# Mutations in a minibinder against a Lactobacillus bombicola S-layer protein

The starting design was a helical, 68-residue minibinder with no reliably predicted position on its target, the S-layer protein C-terminal domain-containing protein of Lactobacillus bombicola. None of these binders was made or assayed; structures and outcomes alike were computed.

Target sequence: MNKNSNGTDVTKVAVKKVIRHTAYVYDSNGTRLSKKYTSCTKVNTFGTKFIKGRKYYNLGNDKFIIATNIDGTLRKLKHNSYVYNNKIKRIKKKAIKKGKYIRTYGSAVQLTGKKYYIVGANKYVKKANF

Starting binder: VDDVFASLAGLSESERRAALMSALFQRMQDELARLAKQAQANGDEELAEYYEQMIFRLIEFEEAQEDQ

Predicted structure:
């Protein structure tokens, strides 16, 4: 291996991250590739990069995923909001109060004709509450 | 701020303290969110993440107080 002393591999340390929303793989030009990762998948990451104004995690080998599928987006609730599972069943008795901040991961997904944000493993909040 | 003081009328001492604490926590979180967005706009991802982490620590603390 004649690359291990050349700086690129030496200067980067992998950091494991959990993918929290379906994440398509992109190349360094921001072109979507066919590969995707499912939620709850752990991947090695090598820092972040902006490609055409969007933040991505570098996975190595010219592969990138959109950072909001890992880090999420900080959003403020505009209404009292229940948390649902993927069967649209409330998983807690109490709603999250209006005005609270939560992380939402990736784009909204459709469950039974309505859009939800992923807010955790098998946890969803209606998009309309944002 | 004036709305908080007006809404305190008629509350017990315990209820008044809880309302003031809740208002304080909300304002702290709103300010941290503003600072996180400002740091992101400046390209300072580390600082933005620091502010966001503080928001979640405040949320965790607030939840611990509610749940006993």
């Amino acid at each position: 291996m004649n690359k291990n002393s050349n700086g690129t591999d030496v200067t980067k340390v992998a950091v494991k991250k959990v993918i929290r929303h379906t994440a398509y793989v992109y190349d360094s030009n921001g072109t979507r590739l066919s590969k995707k990762y499912t939620s709850c998948t752990k991947v090695n990451t090598f820092g972040t990069k902006f490609i055409k104004g969007r933040k991505y995690y570098n996975l190595g080998n010219d592969k990138f995923i959109i950072a909001t599928n890992i880090d999420g987006t900080l959003r403020k609730l505009k209404h009292n909001s229940y948390v649902y599972n993927n069967k649209i069943k409330r998983i807690k008795k109490k709603a999250i109060k209006k005005g609270k901040y939560i992380r939402t991961y990736g784009s909204a997904v459709q469950l039974t004709g309505k859009k939800y944000y992923i807010v955790g493993a098998n946890k969803y909040v209606k998009k309309a509450n944002f | 701020v004036d709305d908080v003081f007006a809404s305190l009328a008629g509350l017990s001492e315990s209820e008044r303290r809880a309302a003031l604490m809740s208002a304080l926590f909300q304002r702290m979180q709103d300010e941290l969110a503003r600072l996180a967005k400002q740091a992101q706009a400046n390209g300072d991802e580390e600082l933005a993440e620091y502010y966001e982490q503080m928001i979640f620590r405040l949320i965790e603390f607030e939840e611990a107080q509610e749940d006993q």

## Tryptophan in place of Gln29

The binder's Gln29, in helix 2, had no established partner. With tryptophan there, predicted binding worsened. The mutant's placement was also uncertain, so contacts offered no explanation.

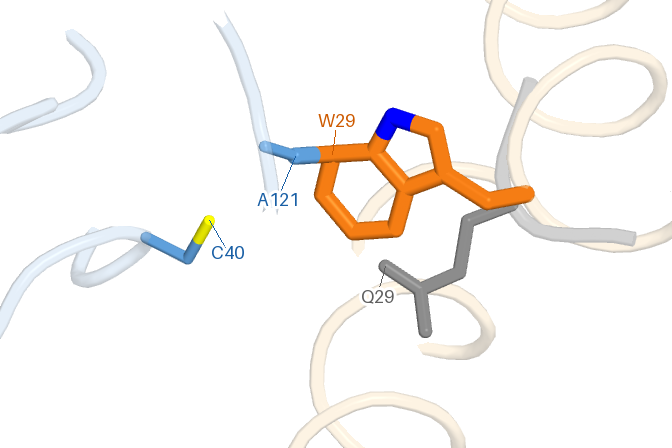
Tryptophan (orange) in place of Gln29 (gray), with the binders superimposed and target Cys40 and Ala121 in blue. Throughout, dashed lines are the polar contacts of just the one model drawn; the text goes by what most predictions agree on, which may be fewer bonds.

## Aspartate in place of Gln29, alanine in place of Asp30, glutamine in place of Glu66

These binder positions, in helices 2 and 3, had no dependable contacts. With the mutations, the complex was expected to be less stable. Its geometry stayed unresolved, and no single mutation could be blamed.

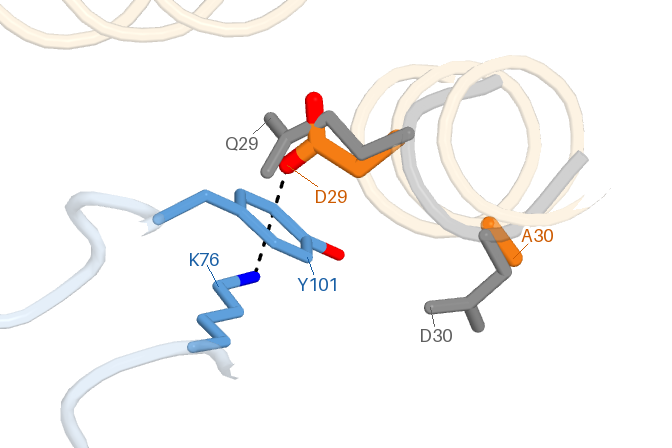
Aspartate in place of Gln29 and alanine in place of Asp30, superimposed, with target Lys76 and Tyr101.

## Glutamine in place of Glu49, methionine in place of Phe56, tyrosine in place of Glu66

All three lay in binder helix 3, their partners unknown. The combination produced weaker predicted binding, again without a trustworthy interface to interpret.

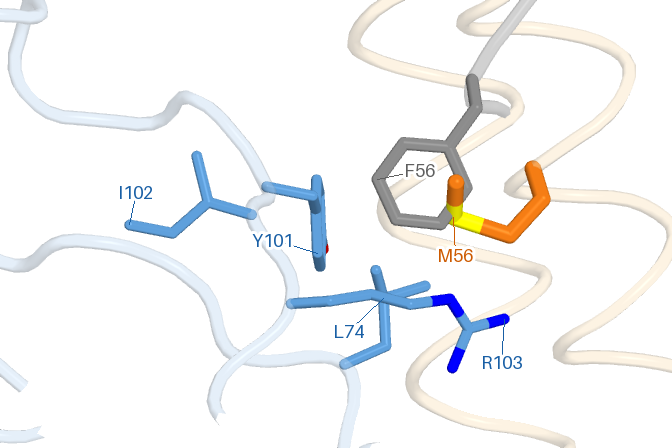
Methionine in place of Phe56, with target Leu74, Tyr101, Ile102 and Arg103.

## Isoleucine in place of Ala33

Ala33, in binder helix 2, had no assignable contact. Following its enlargement to isoleucine, the binder was predicted to bind more weakly. Its placement, and hence the cause, remained unclear.

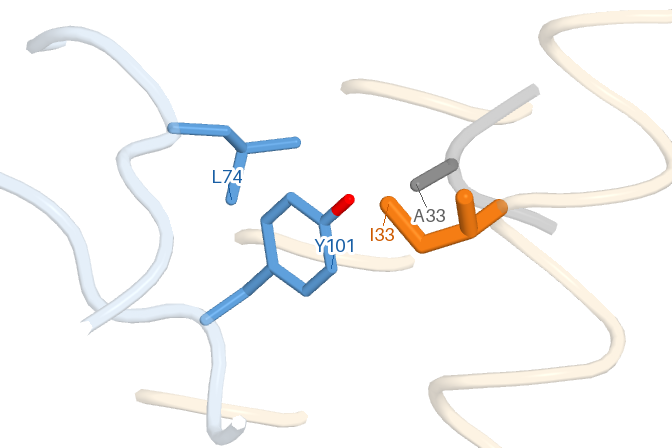
Isoleucine in place of Ala33, with target Leu74 and Tyr101.

## Glutamate in place of Asp30, aspartate in place of Glu49, leucine in place of Phe56

These conservative mutations altered binder residues with no defined partners. The mutant was modelled to bind less readily. It found no settled position either, and the starting design remained the best so far.

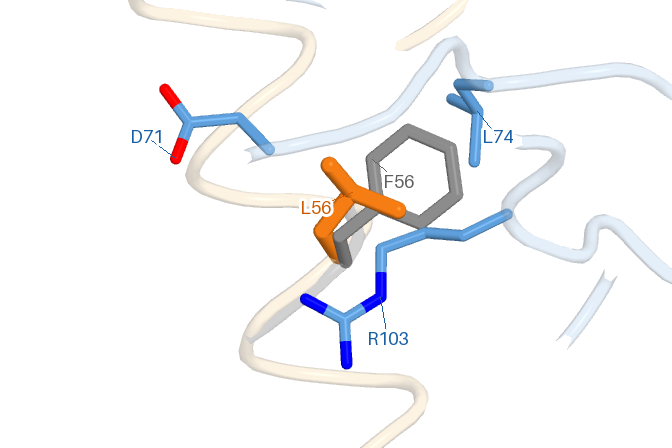
Leucine in place of Phe56, superimposed, with target Asp71, Leu74 and Arg103.

## Aspartate in place of Glu60

Glu60, in binder helix 3, had no reliable contact. With the shorter acid, predicted binding improved, and the mutation was kept. The binder now took a well-defined position, with Asp60 forming a salt bridge to target Arg103. Since charge was unchanged, the shorter side chain probably presented its carboxylate more favorably.

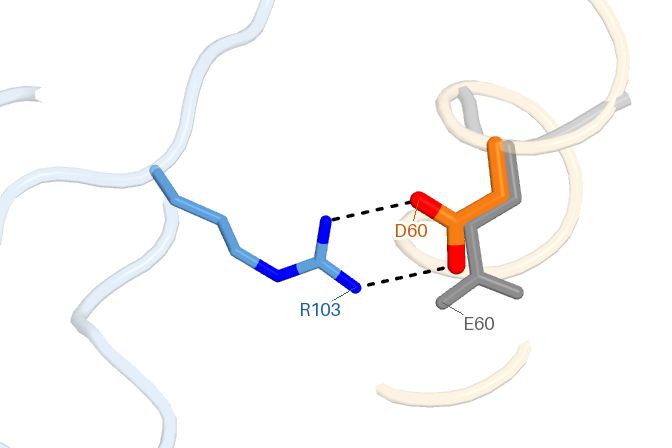
Aspartate in place of Glu60, superimposed, with target Arg103.

## Lysine in place of Ser22, aspartate in place of Glu45, glutamate in place of Ile55

In the binder, Ser22 grazed target Lys100, Glu45 brushed target Phe50 and Gly53, and Ile55 rested against target Leu74 and Tyr101. With these mutations, the complex was predicted to be far less stable, and they were dropped. The defined placement vanished. Burying a charge at position 55 was a plausible cause, as was repulsion between Lys22 and target Lys100, but neither was isolated.

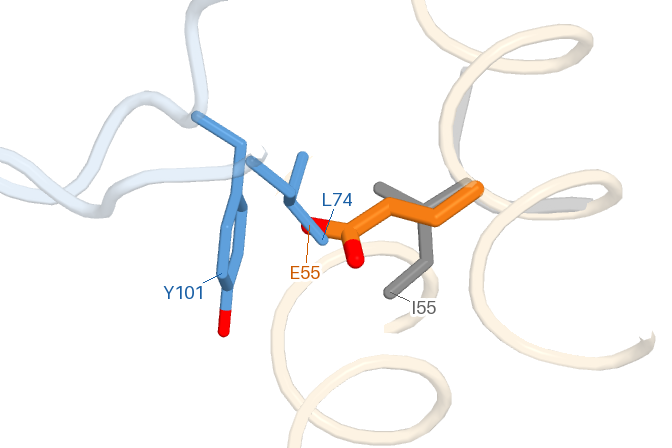
Glutamate in place of Ile55, superimposed, with target Leu74 and Tyr101.

## Aspartate in place of Glu49

The binder's Glu49 lay against target Lys55 in a salt bridge. Aspartate produced tighter predicted binding and was carried forward. It kept that bridge, while both it and binder Glu46 gained contact with target Phe50, suggesting a closer fit. The same mutation had been part of an unfavorable mutant earlier, but alongside other changes and without Asp60.

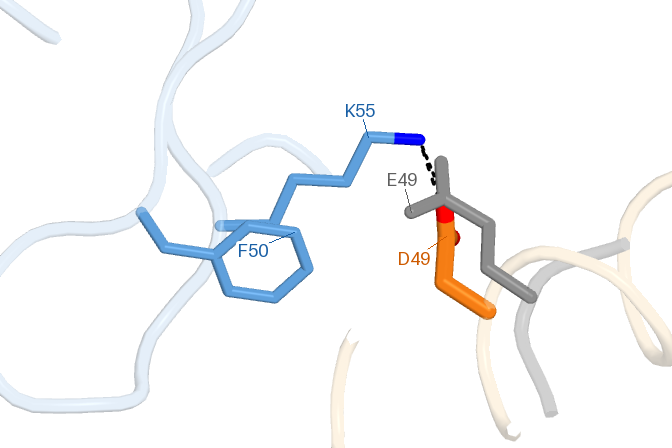
Aspartate in place of Glu49, with target Phe50 and Lys55.

## Tyrosine in place of Glu45

Glu45, in binder helix 3, now leaned on target Phe50 and the loop residue Gly53. Following the mutation, the binder was expected to bind more strongly, becoming the best design so far. Tyr45 had the same partners, but its ring probably covered this nonpolar patch better than a carboxylate.

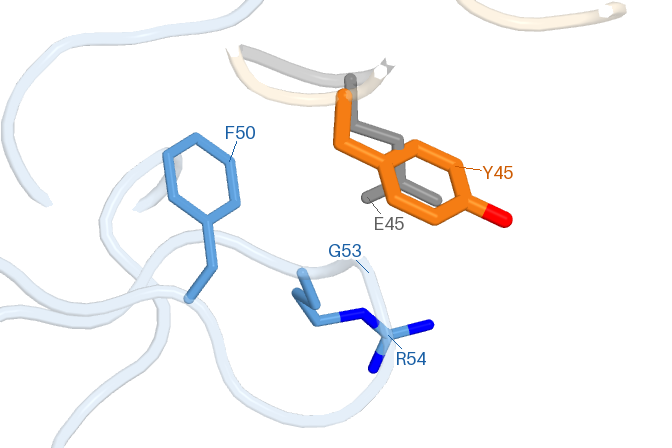
Tyrosine in place of Glu45, with target Phe50, Gly53 and Arg54.

## Tyrosine in place of Glu62

Glu62, in binder helix 3, formed a salt bridge with target Lys100. The mutant was predicted to bind less readily and was set aside. Tyr62 only skimmed the lysine; binder Ile55 lost target Tyr101, although binder Phe56 gained target Thr73. Losing the charge pair was the likeliest cost.

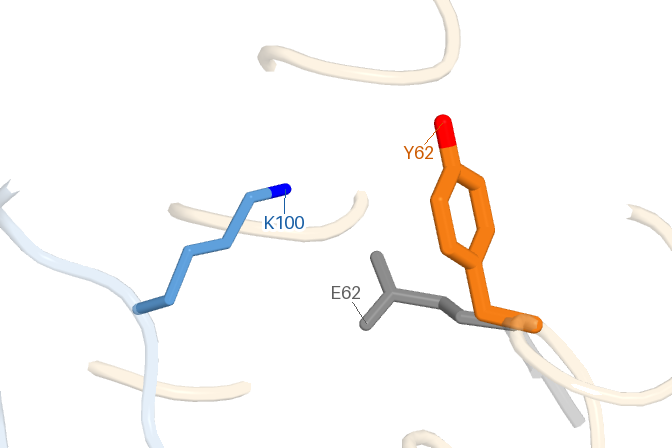
Tyrosine in place of Glu62, with target Lys100.

## Asparagine in place of Gln53

Gln53, in binder helix 3, made glancing contact with target Lys55. Predicted binding held about steady, and glutamine stayed. The shorter amide touched the lysine just as lightly, suggesting a peripheral role.

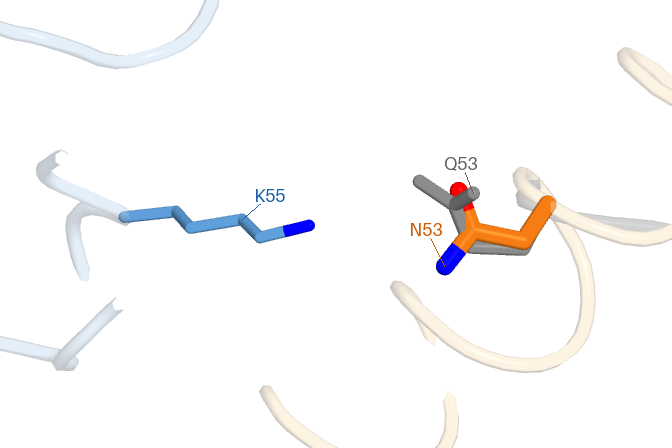
Asparagine in place of Gln53, with target Lys55.

## Methionine in place of Gln29

The binder's Gln29 now sat against target Tyr101. With methionine, the complex was expected to be about as stable as before, so the mutant was not adopted. Met29 also met the ring, and binder Phe56 reached target Thr73, apparently to little benefit.

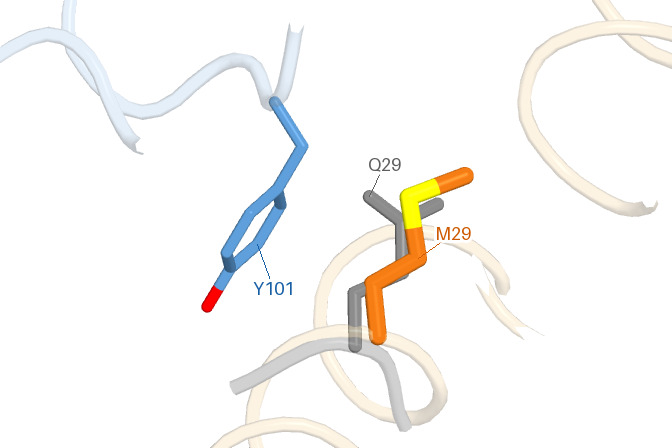
Methionine in place of Gln29, with target Tyr101.

## Glutamine in place of Arg16

Arg16, in binder helix 2, had no lasting contact with the target. Glutamine left computed binding essentially unaltered and was not kept. It too lay outside the interface, where charge probably mattered little.

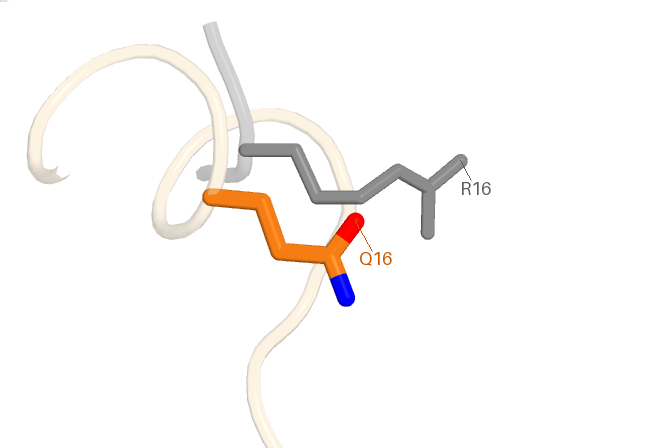
Glutamine in place of Arg16, with no target residue near enough to show.

## Methionine in place of Gln29, arginine in place of Gln40, valine in place of Ile55

The binder's Gln29 touched target Tyr101, its Ile55 touched target Leu74 and Tyr101, and its Gln40, in helix 2, had no regular partner. Following these mutations, the binder was predicted to bind more strongly, and all three were kept. Met29 and Val55 preserved those contacts, Arg40 grazed target Gly53, and binder Phe56 gained target Thr73. Methionine alone had been neutral, so the gain presumably required Arg40, Val55 or a combination.

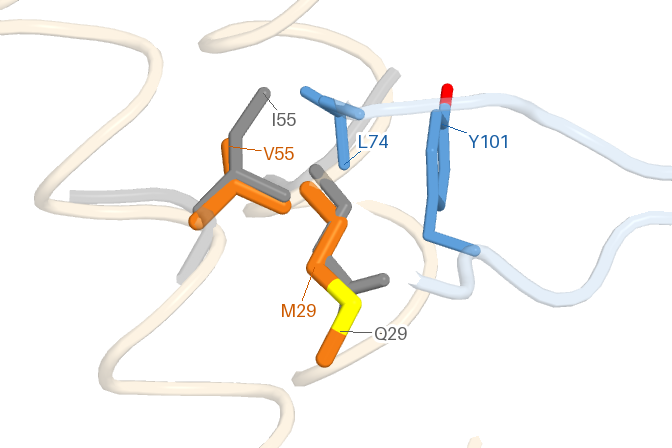
Valine in place of Ile55 and methionine in place of Gln29, with target Leu74 and Tyr101.

## Lysine in place of Ala6, glutamate in place of Gln38, asparagine in place of Gln53

Ala6 and Gln38, in binder helices 1 and 2, lay off the interface, while Gln53 brushed target Lys55. The mutant was modelled to bind much as before and was not retained. Contacts were unchanged, consistent with tolerant positions.

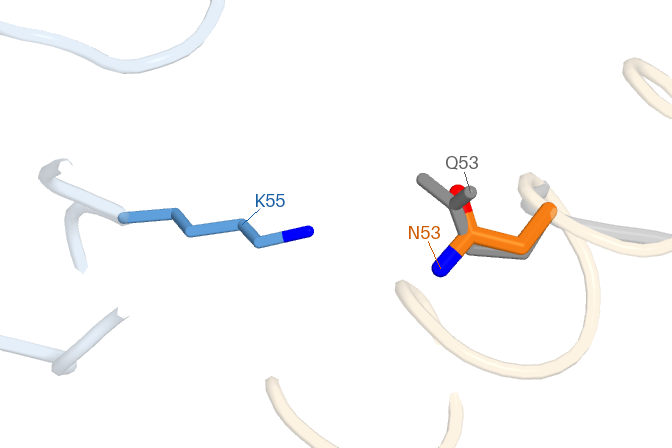
Asparagine in place of Gln53, with target Lys55.

## Leucine in place of Arg40, leucine in place of Ile59, valine in place of Glu62

In the binder, Arg40 skimmed target Gly53, Ile59 in helix 3 rested on target Tyr101, and Glu62 paired with target Lys100. Predicted binding worsened, and the mutations were discarded. Leu40 and Val62 had no persistent partners, and binder Val55 lost target Tyr101. Leu59 added target Ile102, and binder Glu52 met target Leu74, hydrogen-bonding to its backbone. The lost salt bridge may have outweighed these gains, echoing tyrosine at position 62, though the effects could not be separated.

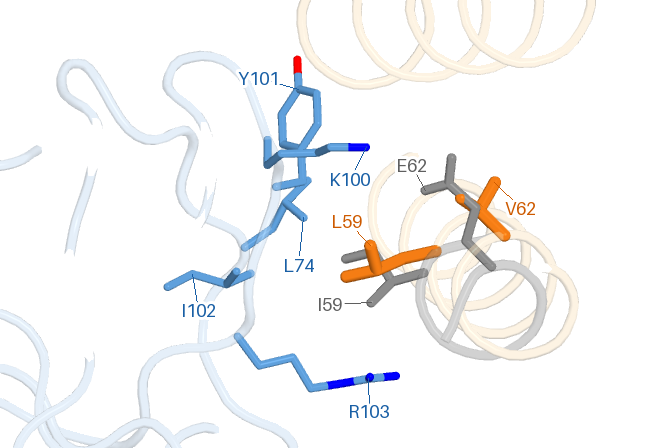
Leucine in place of Ile59 and valine in place of Glu62, with target Leu74, Lys100, Tyr101, Ile102 and Arg103.

## The final design and what the target favors

The best design overall carried Met29, Arg40, Tyr45, Asp49, Val55 and Asp60. It was predicted to bind far better than the start, through a confidently modelled interface.

Final binder: VDDVFASLAGLSESERRAALMSALFQRMMDELARLAKQARANGDYELADYYEQMVFRLIDFEEAQEDQ

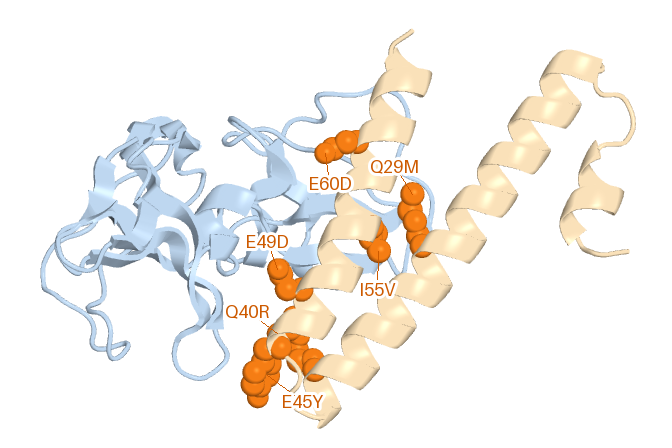
The final complex, with the target pale blue, the binder pale orange and side chains differing from the start as orange spheres.

The predictions favored a nonpolar center laid across the target's strands. Binder Met29, Ala33, Val55 and Ile59 surrounded target Tyr101, with Val55 also on target Leu74, while Phe56 covered target Thr73, Leu74 and Arg103. At target Phe50 and Gly53, aromatic Tyr45 was preferred to glutamate, and binder Glu46 added packing against Phe50.

Around this center, the predictions favored acids facing the target's basic residues: Asp30 with target Lys76, Asp49 with target Lys55, Asp60 with target Arg103 and Glu62 with target Lys100. Length mattered, as aspartate outperformed glutamate at binder positions 49 and 60. Hydrogen bonds joined binder Gln26 to the backbone of target Gly99, and binder Asp30 to target Tyr101.

The predictions argued against removing the binder's acid at position 62 and, less certainly, against a charge at 55. Tryptophan at 29 and isoleucine at 33 were also unfavorable, though tried only before the binder had a defined position. The mutations at 6, 16, 38 and 53 made little predicted difference.